The target is a DUF3891 family protein from Saccharibacillus.

Target sequence: MGDLPMIIRETEKAFVLVQQHDHARFSGEAAAKFRDEWFKMDKVEESPNMPAVTKEAIVLGVTEHDRGWIRPDDTPVWDDHLHAPYSFNEYPLLPKITFYRMGVDELEEKHPYSALLSSMYYSVFEDLQKSEREEVLEFVHHEEQRQQRLAILYSGVEQETLLLHRQILQTCDGISLYVCLNASGIGKEDEHPWFKDGVPGSEPFGGGGLLQLNWIDDRTVKADPSPFAGEFVGTLREKAVPKDRIREVGIAQAYEETEWAEREIRFV

Starting minibinder sequence: MSEFEVDVRDAVELLRAYFENAGDDDDDDDFDEELFKELYDYFKKEYASGNIDEDDDDLVVLLQLFEAFLRR

Predicted structure:
Amino acid sequence: MGDLPMIIRETEKAFVLVQQHDHARFSGEAAAKFRDEWFKMDKVEESPNMPAVTKEAIVLGVTEHDRGWIRPDDTPVWDDHLHAPYSFNEYPLLPKITFYRMGVDELEEKHPYSALLSSMYYSVFEDLQKSEREEVLEFVHHEEQRQQRLAILYSGVEQETLLLHRQILQTCDGISLYVCLNASGIGKEDEHPWFKDGVPGSEPFGGGGLLQLNWIDDRTVKADPSPFAGEFVGTLREKAVPKDRIREVGIAQAYEETEWAEREIRFV
Amino acid sequence: MSEFEVDVRDAVELLRAYFENAGDDDDDDDFDEELFKELYDYFKKEYASGNIDEDDDDLVVLLQLFEAFLRR
Repeated sequence: MGDLPMIIRETEKAFVLVQQHDHARFSGEAAAKFRDEWFKMDKVEESPNMPAVTKEAIVLGVTEHDRGWIRPDDTPVWDDHLHAPYSFNEYPLLPKITFYRMGVDELEEKHPYSALLSSMYYSVFEDLQKSEREEVLEFVHHEEQRQQRLAILYSGVEQETLLLHRQILQTCDGISLYVCLNASGIGKEDEHPWFKDGVPGSEPFGGGGLLQLNWIDDRTVKADPSPFAGEFVGTLREKAVPKDRIREVGIAQAYEETEWAEREIRFV
Repeated sequence: MSEFEVDVRDAVELLRAYFENAGDDDDDDDFDEELFKELYDYFKKEYASGNIDEDDDDLVVLLQLFEAFLRR
């Protein structure tokens, strides 16, 4: 339910790792290709303290929603109990919220509306909302205050419109995670269980339900219905870190030595 | 009630200080690497002395991150 430091897919011989920043960039590329109707917005005058709400600001929020992970993104950490890199379910909350807070702080300096969307998306994360840890409660409170302040700043934006923009972020995050967490060409019944009913949070784009994704060959994903203006083609880089090498030299060195590989994914 | 001497909040503060001062490129060169290393050595020593809960995944992950960053 929470975001990952890296996105991990395990194979027989390797851990396939995608950096959070590359995942977030892929999400933003998907958002940029959504049909224009999804970016419908009321005209809101800009000022020095309130930069305009534009498609570019929404896409920036999608592209940069994991910005806090830029610096740790090349540093996989090892879980000795599971003999695997830490996945999203196991990554500890305190480092995680530290990176989230830094990322939203930096994004607000770039564009306050983009930061509002990113901050609102954290409110969807169940692990943050259910935690009783004092540090997590303080983070959640801090972000609620940010959201209140920025919503007042952007009070000319109707709530339904603001929610739709946050759902663009959530949906495009899910589109990217779908290709990161599933091997190319995987059968629908073998997919990561998060996508069993469709892309979470995609109700506006799903034509009466959730947006449905499935691989139709080893390079092509069908989106049903498609939210895109025509075809979307994205490129994702990853490292397939060999398990044997991790045993020899540890996760950090094994990751550093592994060459980047790229996949091109076409959405129809 | 026995408490470990190292509070995980102190380790989180060190993480934040490192990333806020290190920067991701050339716009801030005043990061005090020697102070950071001294604080990391302190946490590492406390961990080895049993003053840190070894089942505290927050601190375990933070120490791995610090060690990786000091190799750079």

Every structure and outcome here is a computed prediction, not a laboratory measurement.

## Variant 1

The binder's Val8 and Val12 rest against target Leu94, and Val12 also meets Thr98. Would changing valine 8 to lysine and valine 12 to alanine leave binding unaffected?

No, predicted binding rises, and this variant becomes the baseline. Both new residues touch target Leu94, though Lys8 lies near the like-charged Arg133. Binder Arg16 now reaches target Thr98 and Met102, binder Leu15 leaves Thr98 and Phe99, and binder Arg9 switches a salt bridge from Glu135 to Glu138. The first helix may settle differently, but neither replacement can be credited alone.

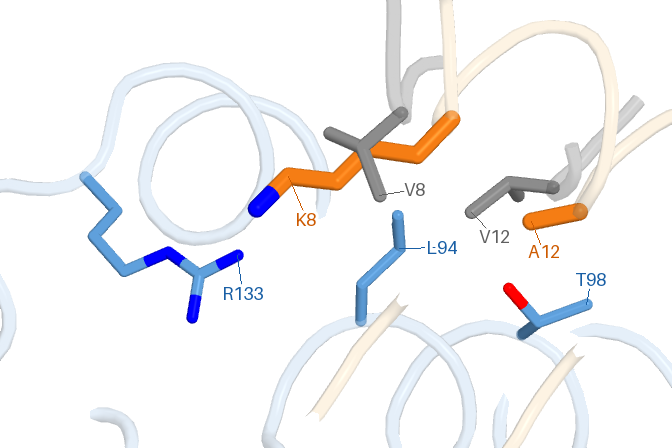
Valine 8 to lysine and valine 12 to alanine, old side chains gray and new ones orange, with target Leu94, Thr98 and Arg133 in blue. Here and below, any dashes link polar atoms that lie close in one sampled model; the discussion ignores those that don't recur across predictions.

## Variant 2

Binder Asp28, in a loop, has no lasting target contact. Asp58, in the third helix, lies against target Pro92, Leu94 and Pro95, hydrogen-bonds to the Leu94 backbone and forms a salt bridge with Arg133. Does changing aspartate 28 to leucine and aspartate 58 to glutamate improve on the baseline?

No, it is a predicted step backward. Leu28 finds no partner and Glu58 keeps those interactions, while binder Lys8 loses target Leu94. This pair alone cannot show which replacement is responsible.

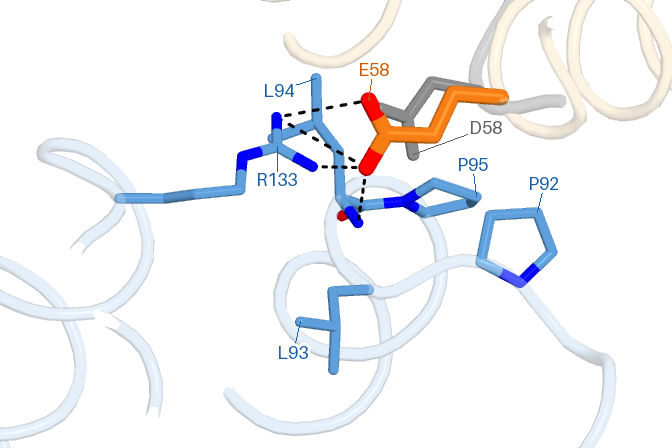
Aspartate 58 to glutamate, with target Pro92, Leu94, Pro95 and Arg133.

## Variant 3

Could aspartate 58 to glutamate alone, at that site beside target Leu94 and Arg133, give the binder a tighter hold?

No, the modelled hold is looser. The hydrogen bond and salt bridge survive, and binder Leu15 regains target Phe99, so the contacts do not explain the loss. Glutamate's extra methylene may make the same interactions harder to form without strain.

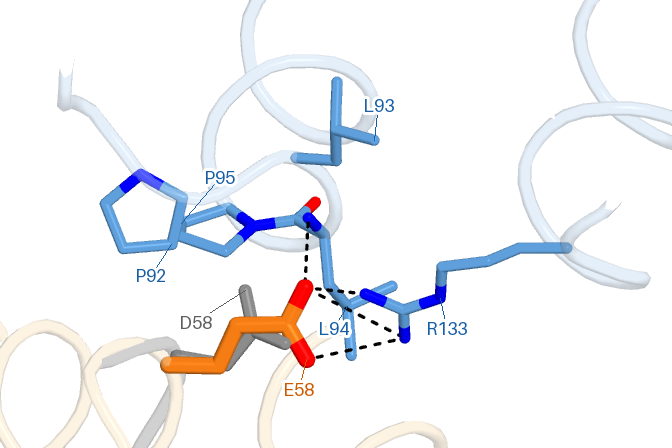
Aspartate 58 to glutamate, beside target residues Pro92 through Pro95 and Arg133.

## Variant 4

Binder Asp58 supplies a negative charge to target Arg133. What is the binding consequence of aspartate 58 to phenylalanine?

Predicted binding is greatly reduced, and the binder cannot be placed reliably. A bulky, uncharged ring probably fits poorly where a small carboxylate serves both an arginine and the target backbone.

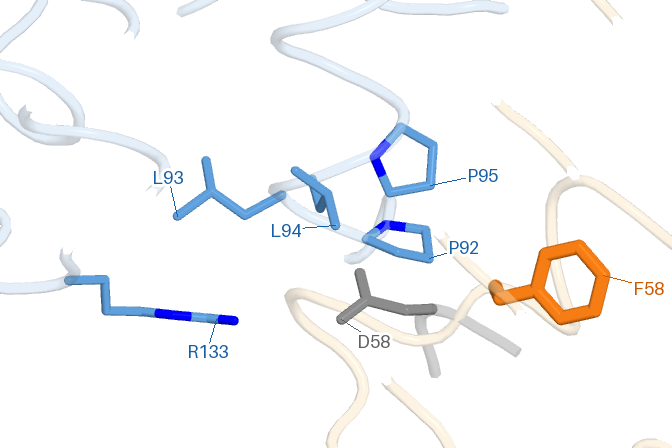
Aspartate 58 to phenylalanine, with target Pro92, Leu94, Pro95 and Arg133.

## Variant 5

In the baseline's third helix, Phe69 has no stable target contact, while Asp58 engages target Leu94 and Arg133. Are aspartate 58 to glutamate and phenylalanine 69 to isoleucine likely to reinforce the interaction?

No, they are predicted to undermine it. Ile69 stays unengaged, Glu58 lacks the contact with target Pro95, and binder Lys8 loses Leu94. The glutamate, unfavorable by itself, could account for this.

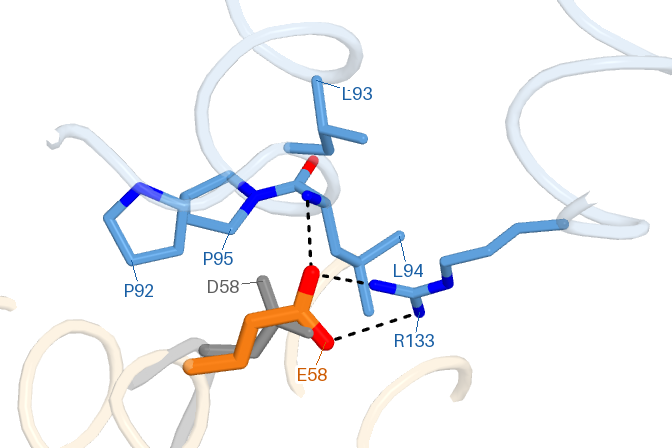
Aspartate 58 to glutamate, near target Pro92, Leu94, Pro95 and Arg133.

## Variant 6

Binder Glu20, in a loop, touches target Met102 near the similarly negative Asp105, and binder Asp58 pairs with Arg133. Would glutamate 20 to arginine with aspartate 58 to glutamate leave binding unaffected?

No, computed binding drops. Arg20 removes the like-charge pairing but gains no steady partner. Binder positions 8, 57 and 58 lose target Leu94, Pro92 and Pro95, respectively. Glu58 is again a plausible cause.

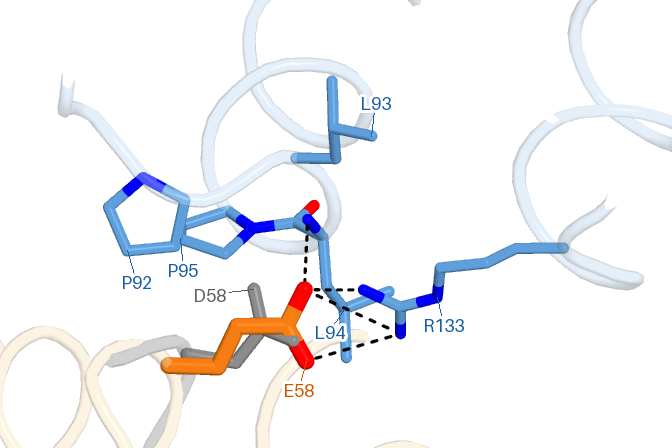
Aspartate 58 to glutamate, shown with target Arg133 and Pro92 through Pro95.

## Variant 7

Binder Val60 only grazes target Tyr86, while nearby binder Asp58 bonds to the target's Leu94 backbone. Is aspartate 58 to glutamate with valine 60 to serine an improvement?

No, predicted binding worsens, so variant 1 remains the baseline. Ser60 has no steady contact, Glu58 retains aspartate's bonds, and binder Lys8 and Asp57 lose target Leu94 and Pro92, respectively. The recurring decline suggests that side-chain length matters at position 58.

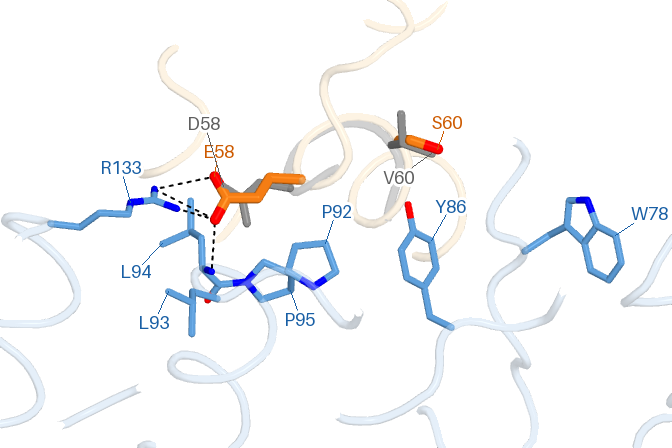
Aspartate 58 to glutamate and valine 60 to serine, with target Trp78, Tyr86, Leu94 and Arg133.

## Variant 8

Gln64, in the binder's third helix, leans on target Val77 and hydrogen-bonds to the Trp78 backbone. Could glutamine 64 to alanine tighten the hold?

No, the predicted hold stays similar, and the baseline stands. Ala64 still touches target Val77 but loses the hydrogen bond, and binder Leu65 loses Val77. That bond apparently adds little, perhaps because water can substitute for it.

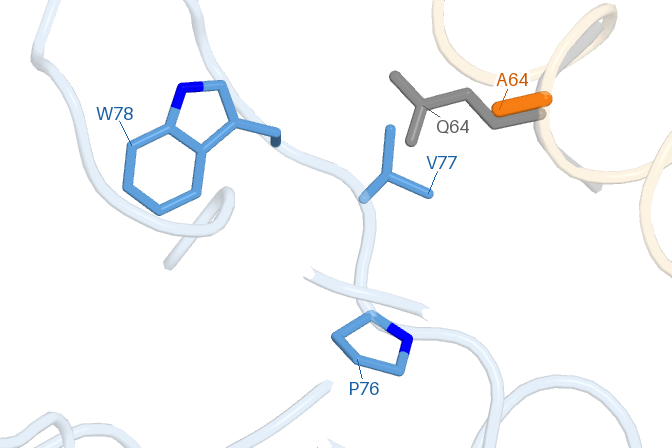
Glutamine 64 to alanine, with target Pro76, Val77 and Trp78.

## Variant 9

The binder's Ala12 touches target Leu94, its Arg16 meets Thr98 and Met102, and its Gln64 meets Val77 and Trp78. What do alanine 12 to proline, arginine 16 to alanine and glutamine 64 to methionine do to binding?

They sharply reduce predicted binding, leaving no dependable model of the complex. Proline may disrupt the first helix because it lacks a backbone amide hydrogen, though its effect is not isolated.

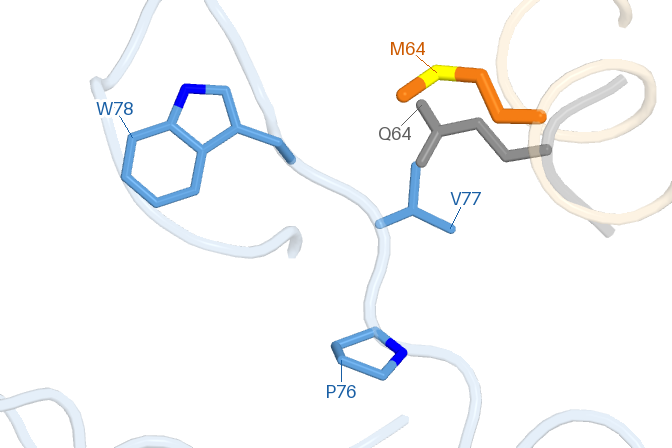
Glutamine 64 to methionine, with target Pro76, Val77 and Trp78.

## Variant 10

In the binder, Glu20 touches target Met102 near Asp105, its loop neighbor Gly23 brushes target Arg71, and Phe69 is unengaged. Are glutamate 20 to arginine, glycine 23 to aspartate and phenylalanine 69 to isoleucine likely to reinforce the interaction?

Yes, it is predicted to strengthen, and all three enter the baseline. Asp23 forms salt bridges with target Arg67 and Lys110, and the backbone of binder Asn21 hydrogen-bonds to target Glu106. Arg20 makes only glancing contacts, and Ile69 no steady ones. Better charge matching along the loop is a likely reason, but the individual contributions are unknown.

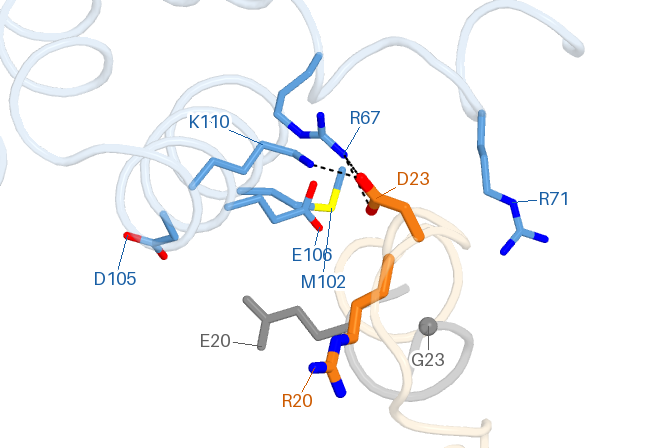
Glutamate 20 to arginine and glycine 23 to aspartate, with target Arg67, Arg71, Met102, Asp105, Glu106 and Lys110.

## Variant 11

Binder Lys8 touches target Leu94, binder Asp57 hydrogen-bonds to Tyr86, and binder Leu65 sits against Thr75, Val77 and Phe99. Would lysine 8 to arginine, aspartate 57 to glutamate and leucine 65 to valine leave binding unaffected?

No, predicted binding falls steeply. Glu57 loses the hydrogen bond and approaches the target's negative Asp79, while Val65 scarcely reaches the surface. New salt bridges, including Arg8 with target Glu135, apparently cannot offset the poorer fit.

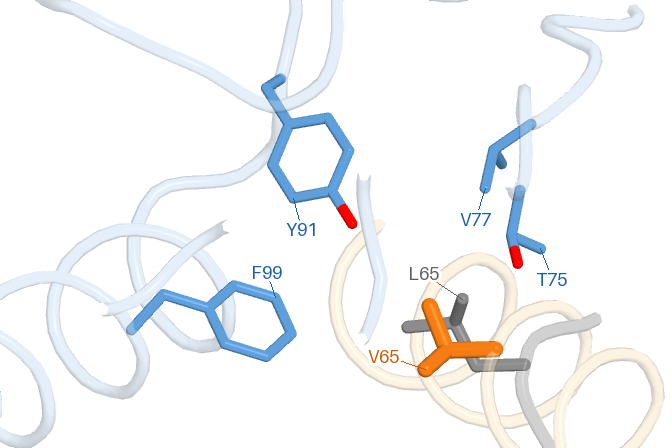
Leucine 65 to valine, with target Thr75, Val77, Tyr91 and Phe99.

## Variant 12

Binder Val60 still just skims target Tyr86. Is valine 60 to serine alone an improvement over the baseline?

No, predicted binding is on par, and the replacement is not kept. Ser60 makes no lasting contact, suggesting that this position is peripheral.

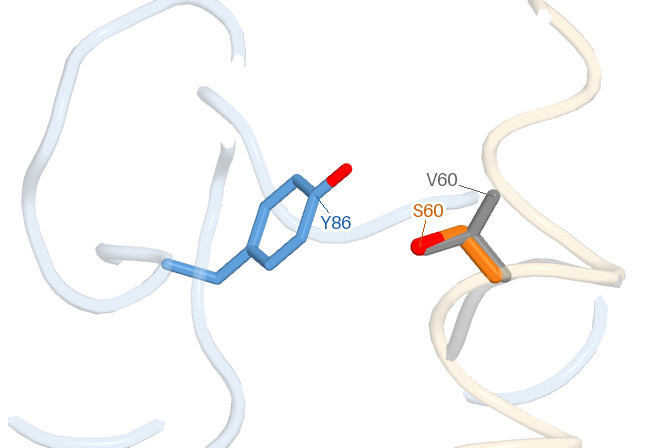
Valine 60 to serine, with target Tyr86.

## Variant 13

On the binder's first helix, Arg9 pairs with target Glu134, Glu135 and Glu138, and Phe19 nestles among target Arg71, Pro72, Phe99 and Met102. Binder Gln64 meets Val77 and Trp78. How do arginine 9 to aspartate, phenylalanine 19 to lysine and glutamine 64 to aspartate affect binding?

Computed binding is far weaker, with no trustworthy placement. Facing an acidic patch with aspartate and putting a charge into a largely nonpolar site are both plausible causes.

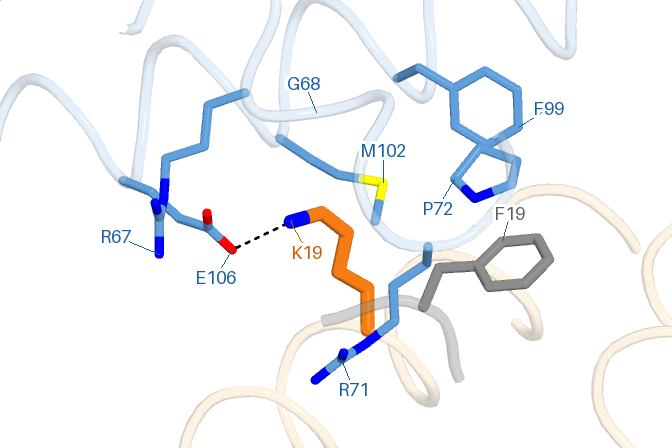
Phenylalanine 19 to lysine, with target Arg71, Pro72, Phe99 and Met102.

## Variant 14

Binder Asn21 contacts target Ile70 and Glu106, binder Asp57 bonds to Tyr86, and binder Leu62 lightly touches Leu94 and Pro95. Could asparagine 21 to tryptophan, aspartate 57 to asparagine and leucine 62 to lysine tighten the hold?

No, the expected hold is much looser, and the new contacts are too uncertain to read. Tryptophan might crowd the loop, or lysine might sit poorly beside nonpolar residues.

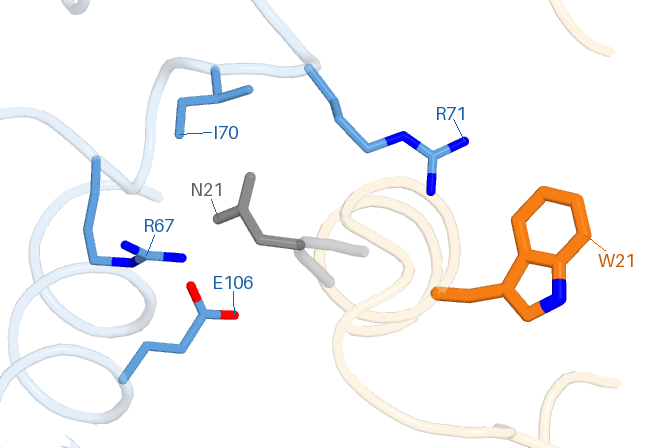
Asparagine 21 to tryptophan, overlaid on the baseline's pose, with target Arg67, Ile70, Arg71 and Glu106.

## Variant 15

Binder Arg16 lies across target Thr98 and Met102, and binder Gln64 engages Val77 and Trp78. Are arginine 16 to alanine and glutamine 64 to serine likely to reinforce the interaction?

No, it is predicted to stay much as it is, and the baseline is unchanged. Ala16 keeps target Met102 and Ser64 keeps Val77. Binder Arg20 gains a salt bridge with target Glu109 as binder Arg9 loses one with Glu134. Neither long side chain seems essential.

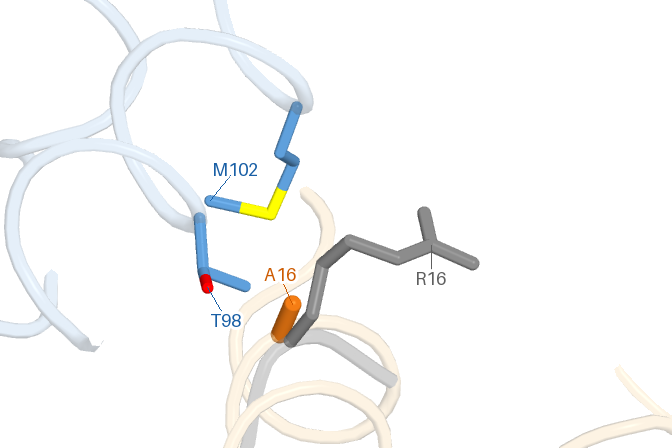
Arginine 16 to alanine, with target Thr98 and Met102.

## Variant 16

Leu65, in the binder's third helix, contacts target Thr75, Val77 and Phe99. Would leucine 65 to tyrosine leave binding unaffected?

No, predicted binding rises, and the replacement is kept. Tyr65 retains those contacts, reaches target Pro72 and hydrogen-bonds to Tyr91. Binder Arg9 gains target Leu94 but loses its bridge to Glu134. The ring probably fills the site better while bringing its hydroxyl to a polar partner.

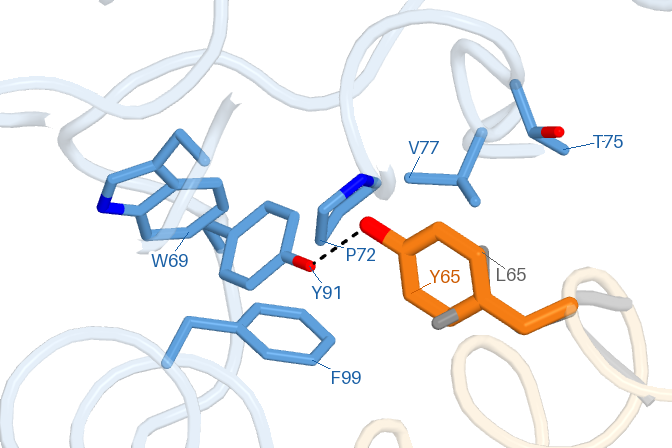
Leucine 65 to tyrosine, with target Trp69, Pro72, Thr75, Val77, Tyr91 and Phe99.

## What the predictions favor

Variant 16 is the best design, with far better predicted binding than the start. It carries Lys8, Ala12, Arg20, Asp23, Tyr65 and Ile69.

Final sequence: MSEFEVDKRDAAELLRAYFRNADDDDDDDDFDEELFKELYDYFKKEYASGNIDEDDDDLVVLLQYFEAILRR

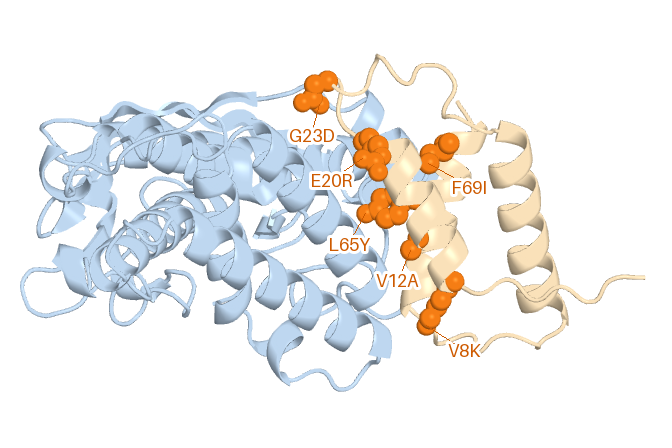
The final complex, with the target pale blue, the binder pale orange and side chains that differ from the start as orange spheres.

The clearest predicted preferences are for tyrosine at binder position 65, reaching target Tyr91, and a short aspartate at 58, serving target Leu94 and Arg133. Binder Phe19 and Val61 supply nonpolar packing, binder Arg9 and Asp23 face oppositely charged patches, and binder Asp57 bonds to target Tyr86, although none of these is tested alone. Binder positions 16, 60 and 64 tolerate small side chains.

The predictions disfavor glutamate or phenylalanine at 58. Less certainly, because these replacements come in groups, they also argue against proline in the first helix, a negative charge at 9, lysine at 19 or 62, and a smaller side chain at 65.